Q: The target is an L-threonylcarbamoyladenylate synthase from Euryarchaeota.

Target sequence: MKISVSITEAVDLLKHGDVVVYPTETVYGLGCDIYSKNAVKKIYEIKKRPSDKPLSIAVADFDTIEDLAFIPNRDILRILLSRPITVVLKKKRSVPDYITGNSNKIGIRLPQHPIAYDLIKNFGSPITSTSANISGGAPPKSIDQVMLDIPFIDGGVVSGIPSTVVDLIDKKIIRSGIDDDFVMNILKDFMRKI

Starting nanobody, numbered sequentially like the target: EVQLQASGGGFVQPGGSLRLSCAASGATFSFGHMGWFRQAPGKEREFVSAINVKNGTIHYYADSVKGRFTISRDNSKNTVYLQMNSLRAEDTATYYCAWTRVFDDPDYVDYWGQGTQVTVSS

A model of the two together, with the target as the first chain:
Amino acid sequence: MKISVSITEAVDLLKHGDVVVYPTETVYGLGCDIYSKNAVKKIYEIKKRPSDKPLSIAVADFDTIEDLAFIPNRDILRILLSRPITVVLKKKRSVPDYITGNSNKIGIRLPQHPIAYDLIKNFGSPITSTSANISGGAPPKSIDQVMLDIPFIDGGVVSGIPSTVVDLIDKKIIRSGIDDDFVMNILKDFMRKI
Amino acid sequence: EVQLQASGGGFVQPGGSLRLSCAASGATFSFGHMGWFRQAPGKEREFVSAINVKNGTIHYYADSVKGRFTISRDNSKNTVYLQMNSLRAEDTATYYCAWTRVFDDPDYVDYWGQGTQVTVSS
Repeated sequence: MKISVSITEAVDLLKHGDVVVYPTETVYGLGCDIYSKNAVKKIYEIKKRPSDKPLSIAVADFDTIEDLAFIPNRDILRILLSRPITVVLKKKRSVPDYITGNSNKIGIRLPQHPIAYDLIKNFGSPITSTSANISGGAPPKSIDQVMLDIPFIDGGVVSGIPSTVVDLIDKKIIRSGIDDDFVMNILKDFMRKI
Repeated sequence: EVQLQASGGGFVQPGGSLRLSCAASGATFSFGHMGWFRQAPGKEREFVSAINVKNGTIHYYADSVKGRFTISRDNSKNTVYLQMNSLRAEDTATYYCAWTRVFDDPDYVDYWGQGTQVTVSS
């Protein structure tokens, strides 16, 4: 039986190497401390996800990204991350290999939902960004759709439309989402300046 | 270059206490963790405790030491401490200070300090 927790209780779970379900402006996510190998292993087990399939990460502030990834254009990245967009960048060594499945790329999100923001901000370190469902299932937009027996923060009903994923290294959309047209316009401008 | 200096080991009877310290030099710590691993004779190095260098409220303990050990940090001295209470014979080991991004796996440690011996004997 899933247990409702406060943001404070969810922060304590993260600090102890546990996992939590949290709302975003798109779907409910499944979060743990990216720097706990054991906690990330729990994410893969819960999701029944192949260990070679990468996870994305979520941060609460833009400046943290410089510790995690190489930023080809700060202005473009800031514009993209002001929306529900996951941006793929070249990772730095500070991102553990067990997150990225031997890839040199990392997907980064700055969630716009105030609960997700407060959770990550109060925890003080990056967390995993992956939908709160078994791999291949539908991403949940409400707690009733979360079939995992994991502590959760109830943020009500969210949009249910996944984030657009854009690869800023290869300059292409790699997953359609809520902001595809906006991303395409930004990419066109970025490519012209190059 | 980062250098880690561990101290505070010694001999103690079961139920006793020791306080380990690890002073870091050669860099400002901006992210990651400082912590402790231990190695008993004939065993692999295992995680004991870690504390986040940016946010000292983020700290972790191996199940075998929870409730008995307390990790803390003094930012002004760039030093991490491990208060070890209610010591048991199975806590006997060489204790290694470490700086690492991934706190719970010794294969991910970026910098090791020299070990300090803790011996708990009756």

A: Every structure and outcome here reflects a prediction model's view of the interface, not a laboratory measurement.

Q: The first candidate carries T57S and D104P. The binder's T57 hydrogen-bonds through its backbone to target K15, and D104 in CDR3 hydrogen-bonds to target S36, K37 and N38. How does this pair change binding?

A: It sharply erodes predicted binding, and no reliable pose emerges. Proline lacks aspartate's hydrogen-bonding side chain and constrains the backbone, a plausible cause, though T57S may contribute. The starting design remains the current lead.

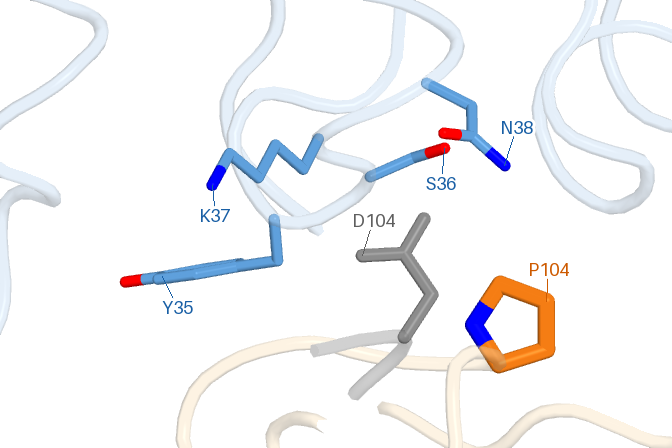
D104P beside target Y35, S36, K37 and N38, with the old side chain gray, the new one orange and target residues blue. The close-ups each come from a single predicted structure, whose polar contacts are dashed; the discussion ignores those that don't recur across predictions.

Q: Next come R101K and D110F in CDR3. R101 hydrogen-bonds to the backbone of target R93, close to its like charge, while D110 has no consistent partner. Keep, cut, or indifferent?

A: Cut; predicted binding is far worse, and the binder's placement is uncertain. Lysine retains the positive charge but may miss the hydrogen bond, while D110F removes a negative charge. Either could matter.

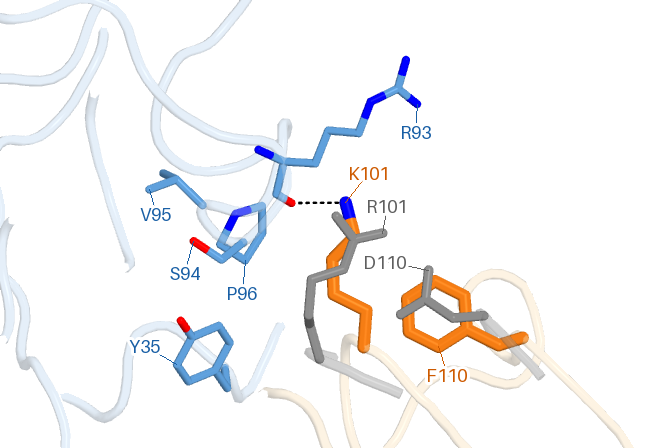
R101K and D110F with target Y35 and R93 through P96.

Q: The binder's D105 forms a salt bridge with target K37, and Y108 rests against target K37 and Y98. Do D105L and Y108F compromise recognition?

A: Yes, predicted recognition suffers badly, with no dependable pose. Leucine cannot pair with lysine's charge, so D105L is a natural suspect, but the loss of tyrosine's hydroxyl is not tested separately.

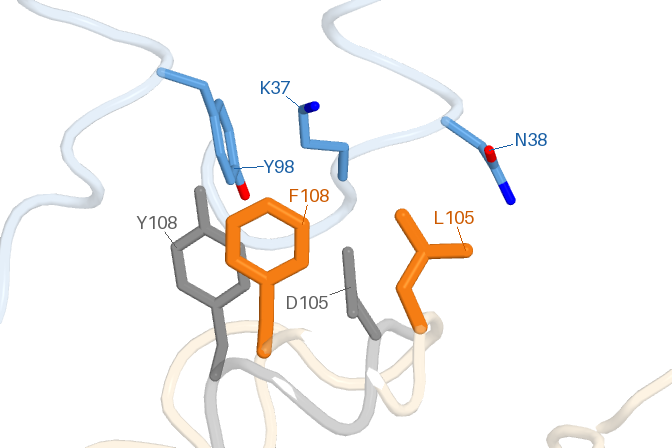
D105L and Y108F with target K37, N38 and Y98.

Q: In CDR3, V102 touches target P96 and Y98. F103 lies against target Y35 and S36, with a backbone-to-backbone hydrogen bond to Y35. What do V102P and F103M do to binding?

A: They weaken it in the prediction, and the pose is unresolved. Proline may distort the loop beside that hydrogen bond, and methionine gives up a flat aromatic surface. Neither is kept.

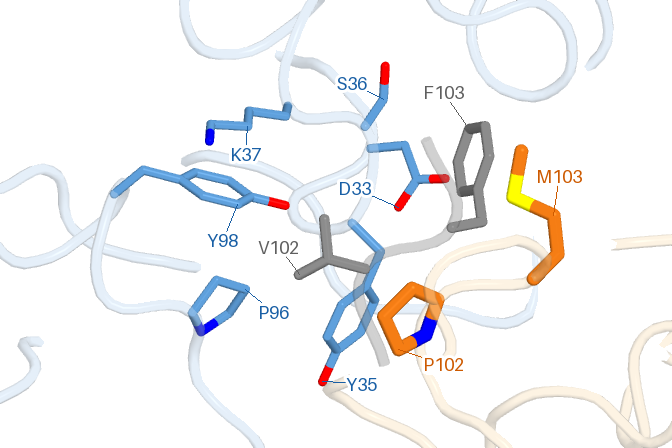
V102P and F103M with target D33, Y35, S36, K37, P96 and Y98.

Q: Give me a call on I58W with D105R. I58 in CDR2 contacts target F123 and G124, and D105 pairs with target K37.

A: Cut; modelled binding drops steeply, leaving no trustworthy arrangement. Tryptophan may be too bulky here, and arginine would put a positive charge beside the target's lysine.

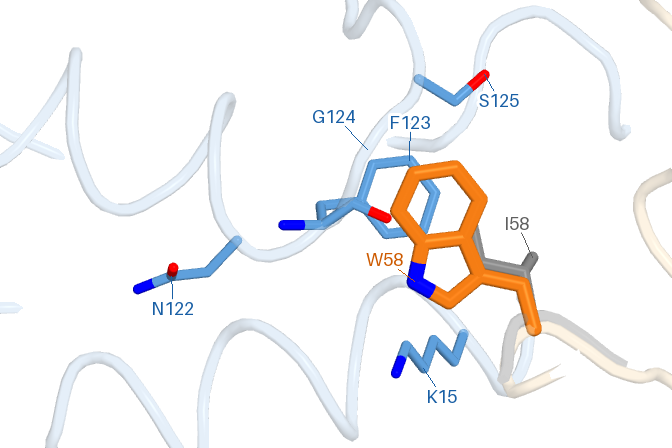
I58W laid onto the earlier design's pose, with target K15 and N122 through S125.

Q: Another candidate combines I58V and R101V. I58 sits against target F123 and G124, and R101 bonds to the backbone of target R93. Is recognition compromised?

A: No, predicted recognition improves greatly, and this becomes the current lead. V58 still touches target G124, V101 nestles against target Y35 and S94, and the binder's W99 now meets target R93. Binder T57 loses its hydrogen bond to target K15, and Y60 its contact there. Replacing a positive charge near R93 with a compact nonpolar group probably helps, but the two mutations share the credit.

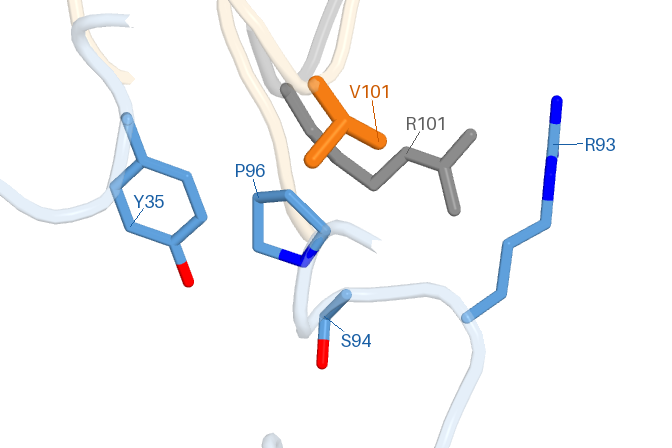
R101V with target Y35, R93, S94 and P96.

Q: On that lead, H33 in CDR1 touches target Y35, and F103 contacts target Y35 and S36. Explain briefly how H33R and F103Y affect binding.

A: They greatly reduce predicted binding, and no clear pose forms. A long, charged arginine may fit poorly where histidine's ring meets Y35, although this pair cannot exclude an effect from tyrosine's added hydroxyl.

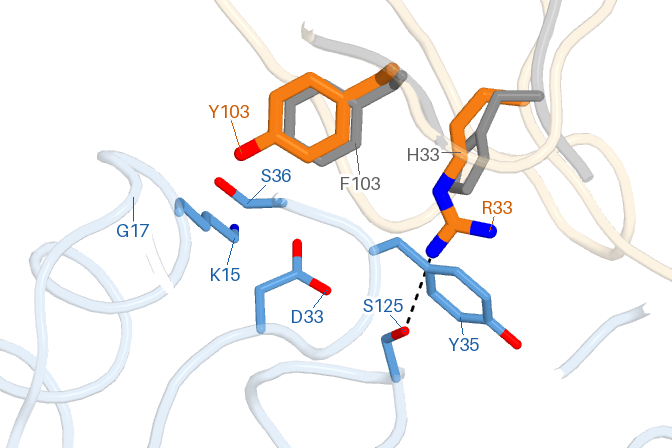
H33R and F103Y with target K15, G17, D33, Y35, S36 and S125.

Q: The binder's W99 lies against target R93, while D104 hydrogen-bonds to target S36 and the K37 backbone. Are W99E and D104Q a keep, a cut, or neither?

A: A cut; computed binding is much poorer, with the placement in doubt. Glutamate could attract R93 but sacrifices the broad ring against it. Glutamine is neutral and longer than aspartate, so it may overshoot D104's partners.

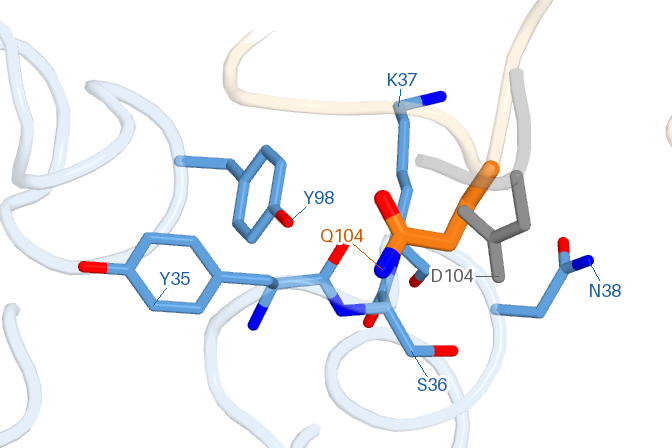
D104Q laid onto the earlier design's pose, with target Y35 through N38 and Y98.

Q: Do H33V and D104T harm recognition? H33 contacts target Y35, and D104 bonds to target S36 and K37.

A: Yes, severely in the prediction, which settles on no convincing pose. Valine removes the ring beside Y35, and threonine's hydroxyl may be a poor substitute for a carboxylate. Their effects cannot be separated.

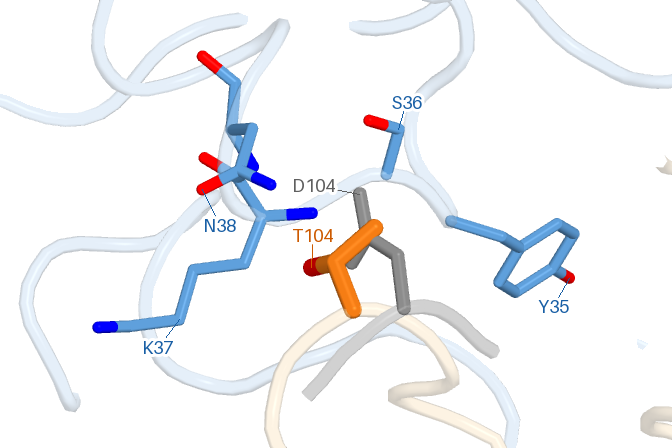
D104T laid onto the earlier design's pose, with target Y35 through N38.

Q: In the current lead, D105 touches target K37, and Y108 touches target K37 and Y98. How does binding respond to D105S and Y108R?

A: Predicted binding falls sharply, and the pose shifts. S105 has no lasting contact, while R108 reaches the target's R93 backbone and forms a salt bridge with target D97. Binder F31 and N55 gain contacts, but the K54 salt bridge to target D67 disappears, as do the W99 contact with target R93 and the V101 contact with target Y35. The new interactions apparently do not repay those losses, so the lead stands.

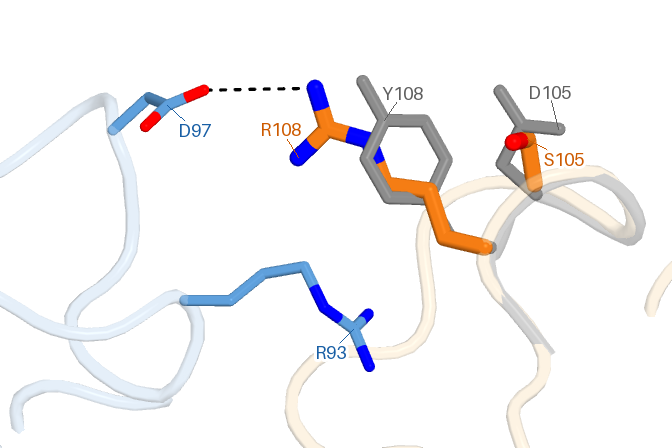
Y108R and D105S with target R93 and D97, the old binder laid onto the candidate's pose.

Q: What is your call on D104M and Y108V? D104 hydrogen-bonds to target S36 and K37, and Y108 leans on target K37 and Y98.

A: Cut; expected binding is far weaker, without a credible pose. Methionine cannot reproduce aspartate's hydrogen bonds, and valine may be too short to reach Y98.

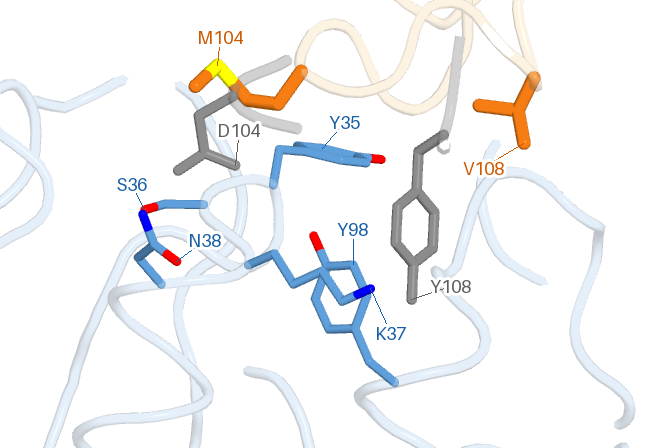
D104M and Y108V with target Y35 through N38 and Y98.

Q: Now G56N joins Y108R. G56 in CDR2 makes no regular target contact, and Y108 lies against target K37 and Y98. Does recognition suffer?

A: No, predicted recognition improves, and both mutations enter the current lead. N56 has no consistent partner either, while R108 rests on target Y98 despite the like charge of nearby K37. These contacts do not explain the gain. Since Y108R is tolerated here, D105S looks the likelier cause of the earlier setback with that arginine.

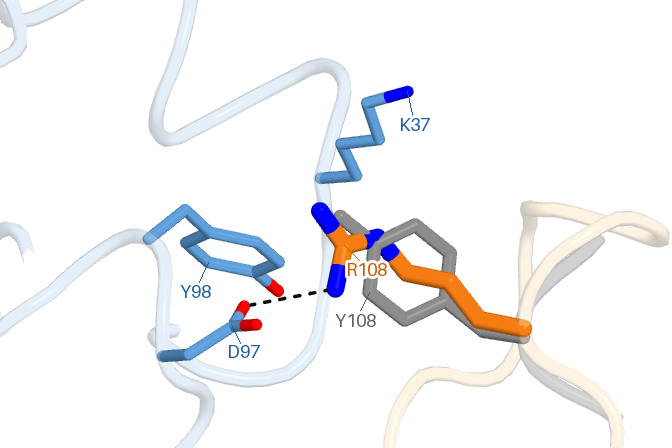
Y108R with target K37, D97 and Y98.

Q: K54 in CDR2 forms a salt bridge with target D67, and R108 contacts target Y98. What happens to binding with K54F and R108K?

A: The model predicts a large loss and cannot place the binder reliably. Phenylalanine cannot form the salt bridge, and lysine lacks arginine's flat end group, which may suit Y98. Either might be responsible.

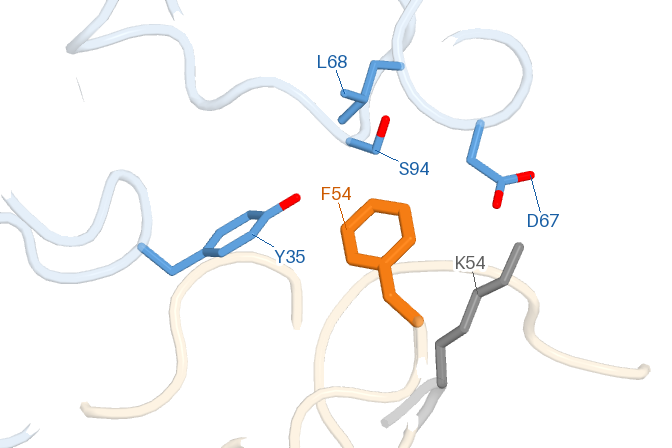
K54F with target Y35, D67, L68 and S94.

Q: F103 contacts target Y35 and S36, and R108 sits on target Y98 near K37. Keep, cut, or indifferent on F103Y with R108Y?

A: Indifferent; predicted binding is about flat, so the lead is unchanged. Y103 preserves the contacts and the backbone bond to target Y35, and Y108 touches target K37 and Y98. Binder V101 gains target P96, while D105 loses the salt bridge it makes with target K37 in the lead. Tyrosine seems acceptable at both positions, which points toward H33R in the earlier pairing with F103Y.

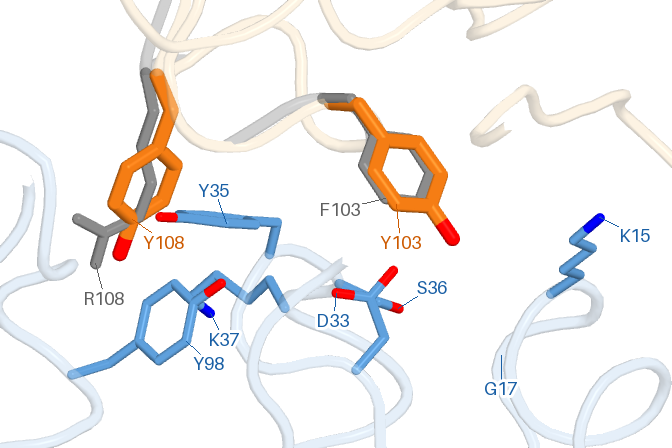
F103Y and R108Y with target K15, G17, D33, Y35, S36, K37 and Y98.

Q: The binder's T57 only grazes target K15, while V102 fits against target K37, P96 and Y98. Do T57S and V102M compromise recognition?

A: Yes, predicted recognition is much worse, and the binder adopts a different pose. S57 still just brushes K15, but M102 now meets target Y35, S94 and P96, leaving K37 and Y98. The longer side chain may not fit valine's niche, though T57S cannot be cleared.

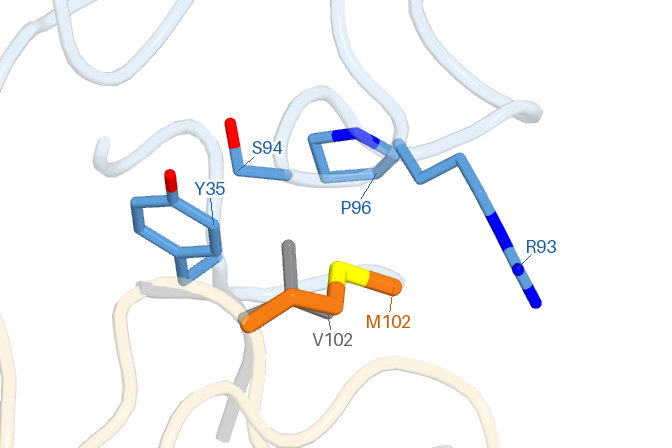
V102M with target Y35, R93, S94 and P96, the old binder laid onto the candidate's pose.

Q: Which design comes out best overall?

A: The one carrying G56N, I58V, R101V and Y108R. Its predicted binding is far better than the starting design's, with moderate confidence in the interface.

Final sequence: EVQLQASGGGFVQPGGSLRLSCAASGATFSFGHMGWFRQAPGKEREFVSAINVKNNTVHYYADSVKGRFTISRDNSKNTVYLQMNSLRAEDTATYYCAWTVVFDDPDRVDYWGQGTQVTVSS

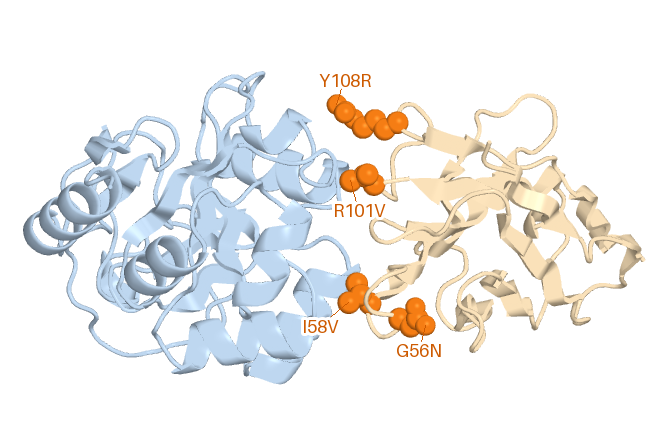
The whole final complex, with the target pale blue, the binder pale orange and side chains that differ from the start as orange spheres.

Q: What does this target want from a binder?

A: The predictions favor a CDR3 fitted to the target's Y35 through N38 and R93 through Y98. That means compact nonpolar residues at binder positions 101 and 102, phenylalanine or tyrosine at 103, and aspartates at 104 and 105, for hydrogen bonds around target S36 and a salt bridge to target K37. Arginine or tyrosine at 108 covers target Y98, while W99 and D110 meet target R93 through packing and opposite charge.

Outside CDR3, they favor the binder's H33 against target Y35, K54 paired with target D67, and a modest side chain at 58 beside target G124. Framework residues Y60 and K66 add hydrogen bonds to target D33 and H16.

The things to avoid appear to be replacing H33, D104 or D105, a positive charge at 101, proline or methionine at 102, and bulk at 58. Because every candidate changes two positions, these single-residue preferences remain inferences.